The target is a bacterial DUF1993 domain-containing protein.

Target sequence: MLAGIIKHFDSRLNTLSQLLDQAASHFGNDDCLNLRLIDDMATLATQINFTCAQPQKLVQWLSGKDISGQDAEVVTSLAAAQDLISQTRKELTDVDSNTTSIPANKHLEFGSTLYADLSGEDYINDFLIPNFYFHFVTAYDILRANGVQIGKASYMAHLMDRVKETGK

Starting minibinder sequence: GNRRLTRAEHRQLVAEAVDFAHRNGLLDENELRMLIADHIKSHLPDLAADVYRKAKRDAVASFHRRYGRF

In silico complex, binder last:
């Protein structure tokens, strides 16, 4: 259901915003945006941009647009990263899930020689969501590996207000 | 930065940026451009601005010739 997918992405983007607040407190500057988990993976800045790109692709596709034609730059400050997250969350929550339907199909091209034809449901569940988490978890891991005091509860922040003590 | 590149160094940088972008796969045009910039800036941060812009442009074009729709 579209409303559930929008809430899913929005809540996890809120968590990413909270992780970046902790990064700002820990580092005190924007240099962390240049960190990588390993040499041949993208920087934290790029991981943040690609995390936001998946819900952005959803919104664009729901509006009847192809993904092409948006010209985004990699964030160069944690403040710009927070602005990107906030804008992405607004675009998501502005979708009227009562009047918007999921398109039946998505054609994906990976260069000139490879393609995939997916149902709209499979585009969301098998491409957008896995790709979102690939980049989101990578961003979390870069921060954790570099000393930010975050853990699994930080990553699961969307659930923590529902955690209760036994017998209370 | 003020660093300039020989013709051979330029070709090597372009090839490496294309490989980097390809390994990070499943790219639209904006993601391709971001990955190429990510590689070039992170590994050679002292390039002169005109050298950087040429390297980025040539890497995007090279990616499209090898893997792209153009």
């Amino acid at each position: 259901m579209l409303a559930g997918i929008i809430k899913h992405f929005d809540s996890r983007l809120n968590t990413l915003s909270q992780l970046l607040d902790q990064a700002a407190s820990h580092f005190g500057n924007d240099d962390c945006l240049n960190l990588r988990l390993i040499d041949d993976m993208a920087t934290l800045a790029t991981q943040i941009n690609f995390t936001c790109a998946q819900p952005q692709k959803l919104v664009q596709w729901l509006s009847g647009k192809d993904i092409s034609g948006q010209d985004a730059e990699v964030v160069t400050s944690l403040a710009a990263a927070q602005d990107l997250i906030s804008q992405t969350r607004k675009e998501l929550t502005d979708v009227d899930s009562n009047t918007t339907s999921i398109p039946a199909n998505k054609h994906l091209e990976f260069g000139s020689t490879l393609y995939a034809d997916l149902s709209g449901e499979d585009y969301i569940n098998d491409f957008l969501i896995p790709n979102f988490y690939f980049h989101f978890v990578t961003a979390y891991d870069i921060l954790r590996a570099n000393g930010v005091q975050i853990g699994k509860a930080s990553y699961m922040a969307h659930l923590m207000d529902r955690v209760k003590e036994t017998g209370k | 930065g003020n660093r300039r590149l020989t013709r051979a160094e330029h070709r090597q940088l372009v090839a490496e940026a294309v490989d980097f972008a390809h390994r990070n796969g499943l790219l639209d045009e904006n993601e391709l451009r971001m990955l190429i910039a990510d590689h070039i800036k992170s590994h050679l941060p002292d390039l002169a601005a005109d050298v950087y812009r040429k390297a980025k442009r040539d890497a995007v074009a090279s990616f499209h010739r090898r893997y792209g729709r153009f």

All structures and binding changes described here come from computer predictions, and none has been measured in a lab.

## Positions 28 and 34

What does Asp28Gln/Met34Tyr do to the starting binder? It is predicted to destabilize the complex, and the variant cannot be placed reliably on the target. Before the change, the binder's loop residue Asp28 only grazes target Lys57, while Met34, in helix 2, nestles among the target's Asn49, Phe50, Ala72, Glu73 and Val74. A rigid aromatic ring may fit poorly there, though either replacement could be responsible. The starting design remains the template, the best design so far on which each variant is built.

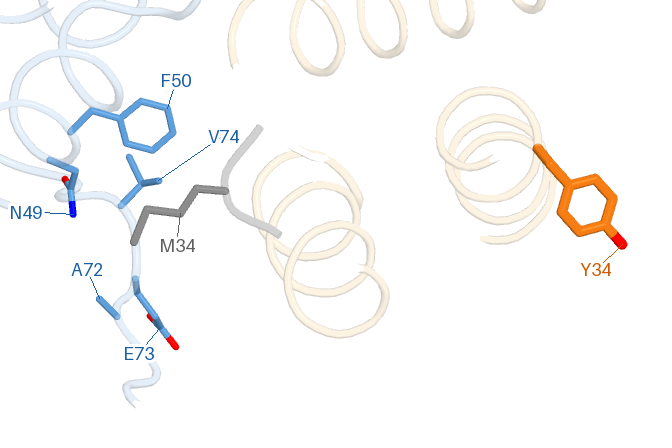
Met34Tyr laid onto the template's pose, with the old side chain in gray, the new one in orange, and target residues Asn49, Phe50, Ala72, Glu73 and Val74 in blue. Only one of the repeated predictions is pictured each time, with dashes for its possible hydrogen bonds; only those that persist from model to model count as bonds in the text.

## Positions 35 and 38

How does Leu35Lys/Asp38Val in helix 2 fare? The pair is predicted to destabilize the complex, leaving the binding geometry uncertain. The binder's Leu35 lies against target Phe50, and its Asp38 forms a salt bridge with target Arg36 and hydrogen bonds to target Thr43 and Thr46. Lysine brings charge to a hydrophobic contact, while valine has no polar side chain to offer. Either could hurt, and neither is kept.

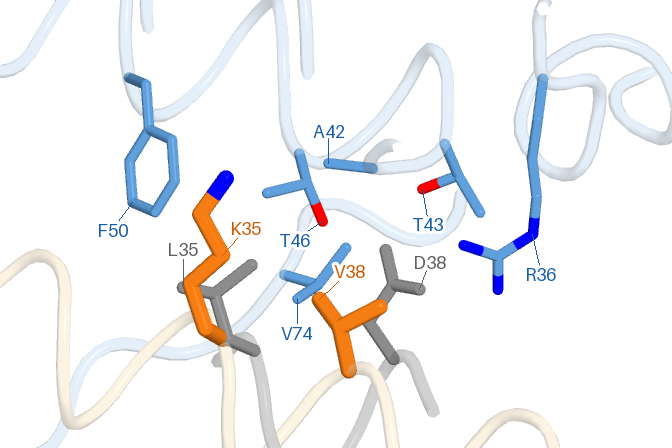
Leu35Lys/Asp38Val near the target's Arg36, Thr43, Thr46 and Phe50.

## Positions 20, 31 and 43

Does Phe20Leu/Glu31Asp/His43Asn make a difference? Predicted stability is essentially unchanged, so the template stays. In binder helix 1, Leu20 keeps phenylalanine's contact with target Asp40 but loses target Met41. In helix 2, Asp31 preserves glutamate's contact with target Phe50 and salt bridge to target Lys57, and position 43 remains peripheral. A few contacts elsewhere disappear, while the binder's Tyr67 gains a backbone hydrogen bond to target Thr113. These conservative replacements seem tolerable together.

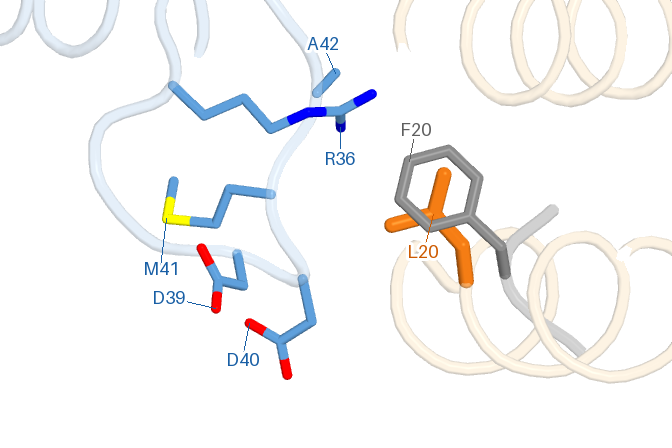
Phe20Leu beside the target's Asp40, Met41 and Ala42.

## Position 31

What about Glu31Ile alone? The predicted complex is destabilized, with no dependable placement of the binder. Isoleucine cannot form the salt bridge that the binder's Glu31 makes with target Lys57. Its branched shape may also sit awkwardly beside target Phe50, so lost charge need not be the cause. The template keeps its glutamate.

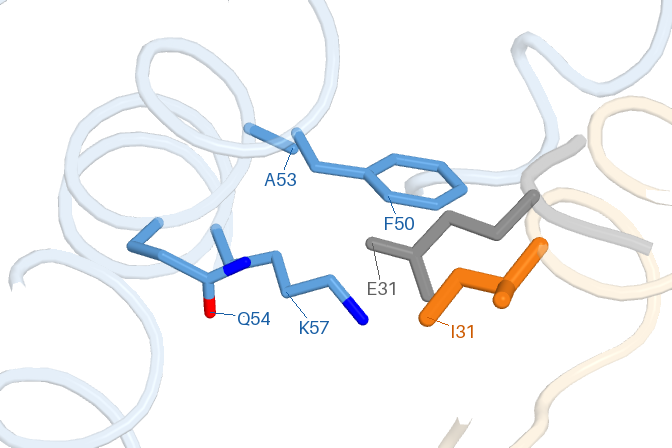
Glu31Ile beside the target's Phe50, Ala53, Gln54 and Lys57.

## Position 42

What happens with Ser42Tyr? This replacement is predicted to destabilize the complex and is dropped. The binder's Ser42, in helix 2, hydrogen-bonds to target Arg36. Tyrosine also has a hydroxyl, but holds it much farther from the backbone on a large ring. Crowding is plausible, although the variant's position is too uncertain to show it.

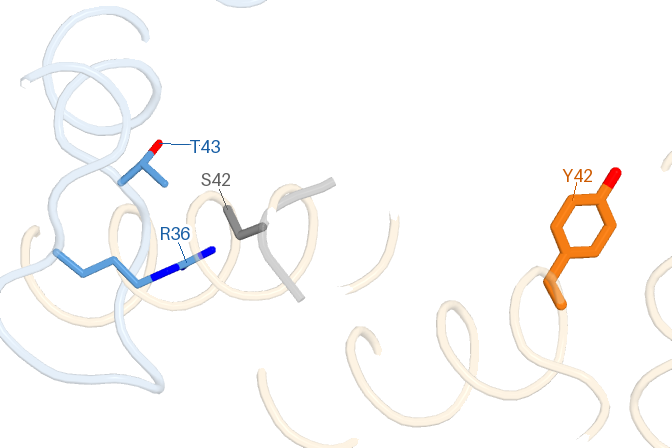
Ser42Tyr laid onto the template's pose, near the target's Arg36 and Thr43.

## Position 20

How does the complex respond to Phe20Glu? The prediction is destabilization, with no clear binding arrangement. The binder's Phe20 rests against target Asp40 and Met41. Glutamate gives up hydrophobic surface and would put one negative charge near another. Since a variant carrying leucine here held its ground, the site probably prefers a nonpolar side chain. Phe20 stays.

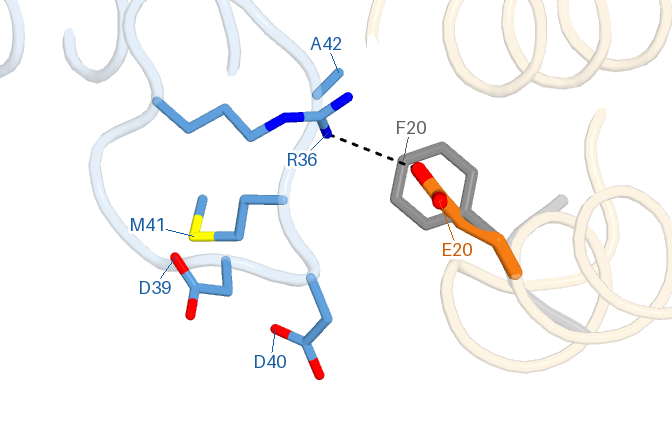
Phe20Glu near the target's Asp39, Asp40 and Met41.

## Position 34

What does Met34Ile do? It is predicted to stabilize the complex and becomes the template. The binder's Ile34 retains methionine's contacts with target Phe50, Ala72 and Val74, and exchanges target Asn49 and Glu73 for Thr46. A compact, less flexible hydrocarbon side chain may suit this largely nonpolar patch better than a long methionine. With only one replacement, the credit is unambiguous.

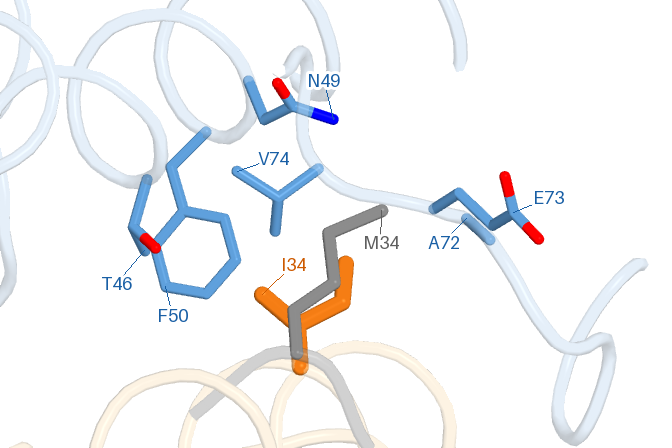
Met34Ile among the target's Thr46, Phe50, Ala72 and Val74.

## Positions 34 and 38

Where does Ile34Leu/Asp38Gly lead? The result is a predicted stabilization of the complex, and both replacements are carried forward. The binder's Leu34 meets target Asn49, Phe50 and Ala72. Gly38 gives up aspartate's salt bridge and hydrogen bonds and only brushes target Thr46 and Val74.

Elsewhere, binder Glu31 gains hydrogen bonds to target Gln54 and Asn131, and binder Arg33 reaches target Gly69. The binder loses Arg23's salt bridge to target Asp40 and Phe20's contact with target Ala42. Removing a side chain may let helix 2 settle differently, though the two replacements cannot be separated.

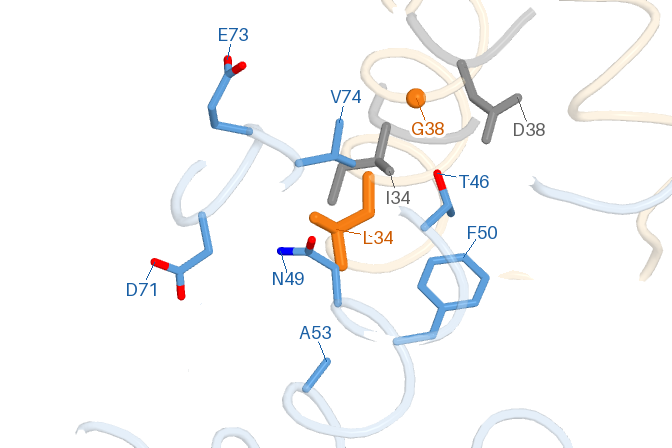
Ile34Leu/Asp38Gly near the target's Thr46, Asn49, Phe50 and Val74.

## Positions 23 and 52

What is the effect of Arg23His/Tyr52Arg? The complex is predicted to be strongly destabilized, and no trustworthy arrangement emerges. In the template, Arg23 of helix 1 makes only a glancing contact with target Asp40, while Tyr52 of helix 3 leans on target Glu73 and hydrogen-bonds to it. The variant removes a positive charge near the first acid and an aromatic ring beside the second. Which matters more is unclear, and it is set aside.

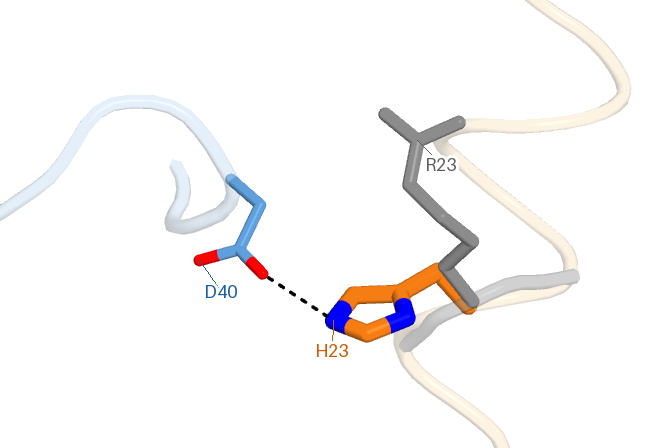
Arg23His near the target's Asp40.

## Positions 23 and 41

And Arg23His/Lys41Arg? A large destabilization is predicted, so the template stands. The binder's His23 actually hydrogen-bonds to target Asp40. In helix 2, however, Arg41 loses lysine's contacts with target Val74 and Thr76 and only skims target Glu73. Binder Lys56 also loses its hydrogen bond to the backbone of target Ala72. A looser hold on this target loop may outweigh the new bond.

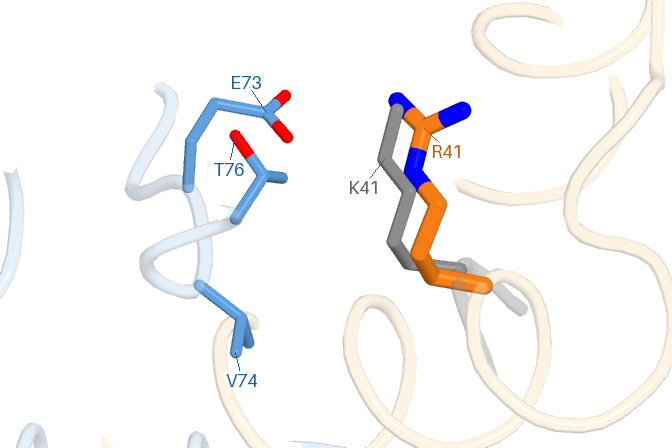
Lys41Arg beside the target's Glu73, Val74 and Thr76.

## Positions 41 and 60

How does Lys41Arg/Val60Thr turn out? It is predicted to destabilize the complex severely and is discarded, its placement in doubt. Arginine keeps the charge of the binder's Lys41 but brings a broader tip toward target Val74 and Thr76. The binder's Val60, in helix 3, has no consistent contact with the target. Threonine might disturb the binder's own fold, but the contacts do not explain so large a loss.

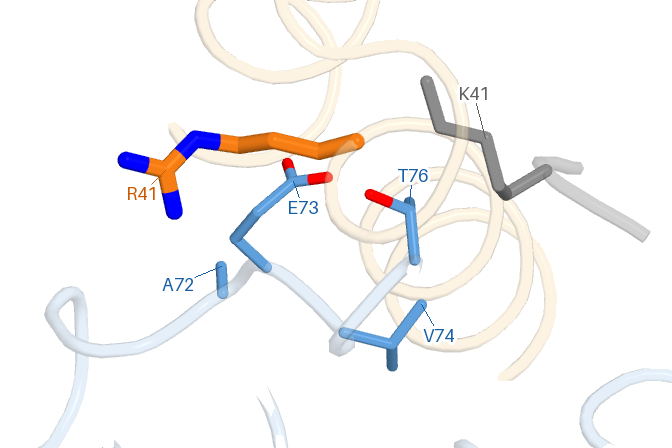
Lys41Arg laid onto the template's pose, near the target's Ala72, Glu73, Val74 and Thr76.

## Positions 41 and 52

What comes of combining Lys41Arg/Tyr52Arg? The predicted complex is sharply destabilized, with no settled position for the binder. The original side chains both meet one target loop, Lys41 at Val74 and Thr76, and Tyr52 at Glu73. Two arginines might seem good partners for that glutamate, but changing both contacts at once may upset the fit in this template. Neither is adopted.

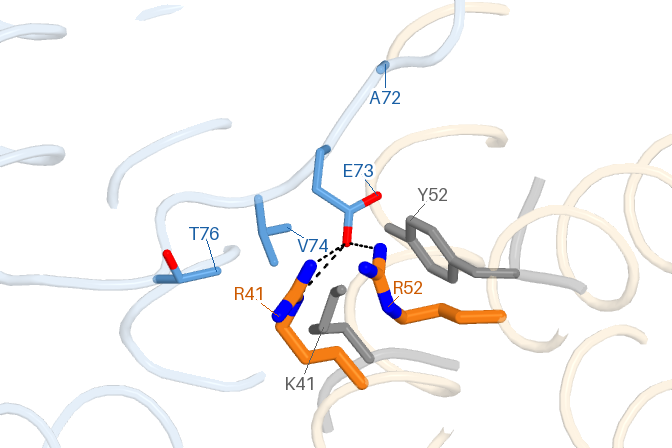
Lys41Arg/Tyr52Arg near the target's Ala72, Glu73, Val74 and Thr76.

## Positions 31, 41 and 49

What does Glu31Ala/Lys41Arg/Ala49Pro bring? The three together are predicted to stabilize the complex, and they enter the template. The binder's Ala31 stays against target Phe50 while shedding glutamate's bonds to target Gln54, Lys57 and Asn131. Arg41 now keeps the contacts with target Val74 and Thr76 and adds a salt bridge to Glu73. Binder Lys56 gains one to target Asp71, while Pro49, in helix 3, has no lasting target contact.

No single replacement can take the credit, and Arg41's value appears to depend on its company. The salt bridge at position 31 proves dispensable here, hinting that isoleucine's earlier trouble was its shape.

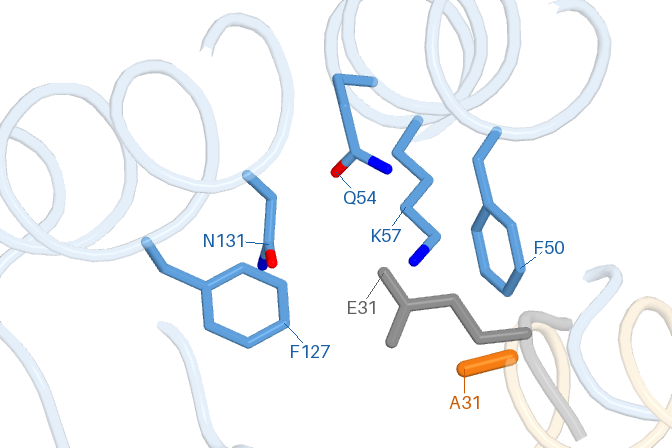
Glu31Ala near the target's Phe50, Gln54, Lys57 and Asn131.

## Position 28

What does Asp28Gln do by itself? It is predicted to destabilize the complex. By now, the binder's Asp28 forms a salt bridge with target Lys57. Glutamine reduces that to a hydrogen bond, although it also reaches target Phe110 and Phe127. Binder Asn30 loses its packing against target Lys57, and binder Arg69 its backbone hydrogen bond to target Ser112. The charge pair seems worth more than the added surface, and Asp28 is retained.

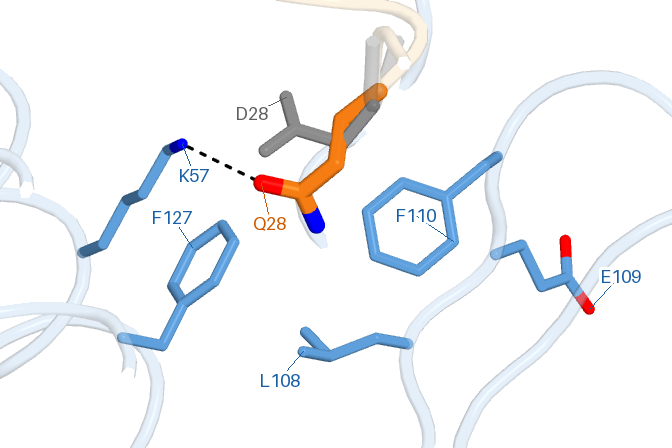
Asp28Gln near the target's Lys57, Phe110 and Phe127.

## Positions 38, 52 and 68

How does Gly38Ile/Tyr52Phe/Gly68Arg compare with the template? It is predicted to destabilize the complex greatly, leaves the binding mode unresolved, and goes no further. Isoleucine adds bulk where the binder's Gly38 lies near target Thr46 and Val74. Phe52 lacks the hydroxyl available to bond with target Glu73. Arginine may also restrict the loop where the binder's Gly68 makes a backbone hydrogen bond to target Ser112. Any could contribute, though both variants with a branched hydrophobic residue at 38 have now fared poorly.

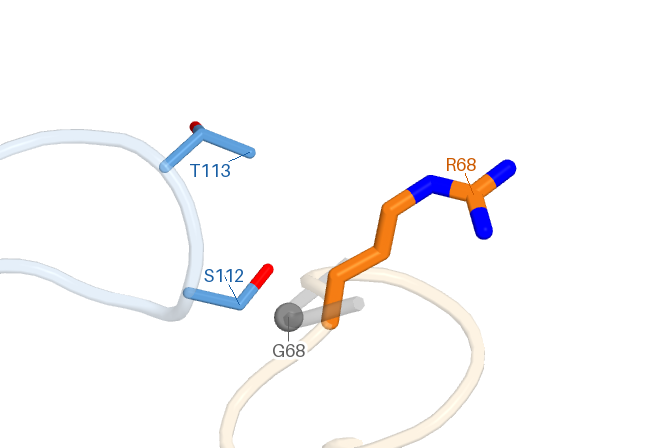
Gly68Arg beside the target's Ser112 and Thr113.

## Positions 30 and 52

What follows from Asn30Ile/Tyr52Phe? Destabilization of the complex is predicted, and the template is unchanged. In binder helix 2, Ile30 still touches target Lys57 and reaches Ile67 and Ser68, but loses asparagine's hydrogen bond to the lysine. Phe52 loses tyrosine's hydrogen bond to target Glu73 and most of that contact. Binder Arg33 and Ala37 gain contacts with the target's Ser68 backbone and Ala72, respectively, but these apparently do not make up for the losses.

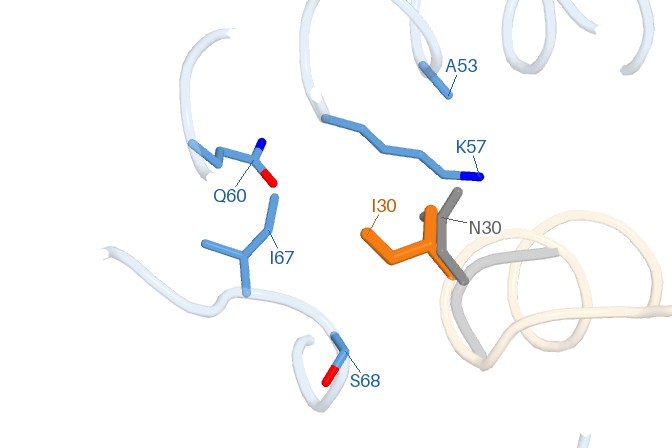
Asn30Ile near the target's Lys57, Ile67 and Ser68.

## Positions 27, 56 and 69

Does Leu27Val/Lys56Arg/Arg69Ile shift the balance? The set is predicted to destabilize the complex and is left behind. The binder's loop residue 27 stays in faint contact with the target strand around Phe110. In helix 3, Arg56 reproduces lysine's salt bridges to target Asp71 and Glu73 and its bond to the target's Ala72 backbone. In the binder's terminal loop, Ile69 keeps the backbone hydrogen bond to target Ser112 but no longer lies against it. Such small differences do not readily explain the outcome.

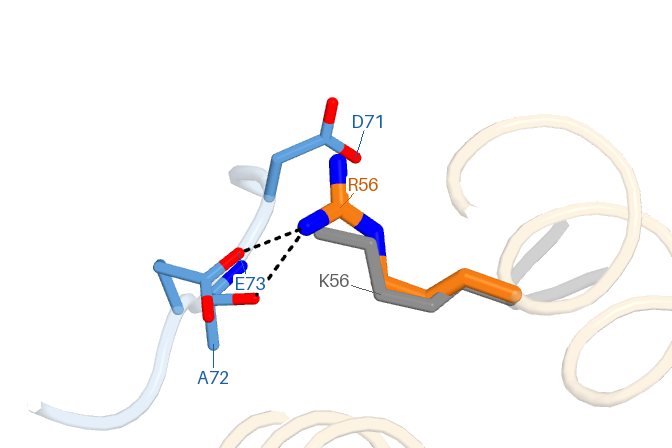
Lys56Arg beside the target's Asp71, Ala72 and Glu73.

## Positions 26 and 52

What happens with Leu26Pro/Tyr52Arg? The pair is predicted to stabilize the complex and is carried forward. The binder's Pro26 gives up leucine's contact with target Phe110, but neighboring Leu27 now settles against target Phe110 and Phe127. Proline may shape the loop to present that leucine better. Arg52 loses tyrosine's hydrogen bond and only grazes target Glu73, and binder Arg69 loses its backbone bond to target Ser112. Since Tyr52Arg also appeared in two strongly destabilized variants, the loop change is the more appealing explanation, but it is never tested alone.

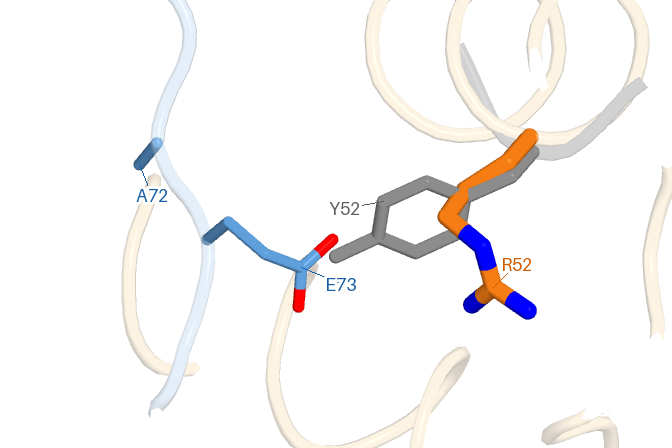
Tyr52Arg near the target's Ala72 and Glu73.

## What this target wants

The best design carries Leu26Pro/Glu31Ala/Met34Leu/Asp38Gly/Lys41Arg/Ala49Pro/Tyr52Arg. It is predicted to form a far more stable complex than the starting binder, with a confidently modelled interface.

Final sequence: GNRRLTRAEHRQLVAEAVDFAHRNGPLDENALRLLIAGHIRSHLPDLAPDVRRKAKRDAVASFHRRYGRF

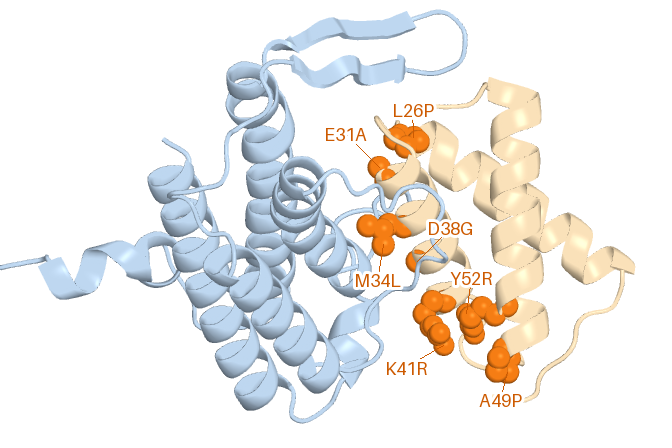
The final complex, with the target in pale blue, the binder in pale orange, and side chains that differ from the start as orange spheres.

The predictions favor a compact nonpolar face on binder helix 2, with Ala31, Leu34 and Leu35 around target Phe50 and a glycine at 38. Isoleucine at 34 also improves on methionine. Other hydrophobic contacts flank this center: binder Phe20 at target Asp40, Met41 and Ala42, binder Leu27 at target Phe110 and Phe127, and binder Phe70 at target Phe110.

Around these, the modelled interface favors matched charges and hydrogen bonds. Target Lys57 takes an acid at binder position 28 and a polar Asn30. The target's acidic Asp71 and Glu73 take long positive side chains, with binder Lys56 reaching both and Arg41 reaching Glu73. A small Ser42 on the binder bonds to target Arg36, and its Asn24 and Arg33 bond to the target backbone at Asp40 and Ser68.

In the binder, the predictions argue against glutamate at 20, glutamine at 28, isoleucine at 31 and tyrosine at 42, each tested alone. Histidine at 23, tyrosine at 34, lysine at 35, branched residues at 38 and phenylalanine at 52 are suspect only from combinations. Arginines at 41 and 52 appear in both large predicted losses and gains, so they are best judged together with the replacements that accompany them.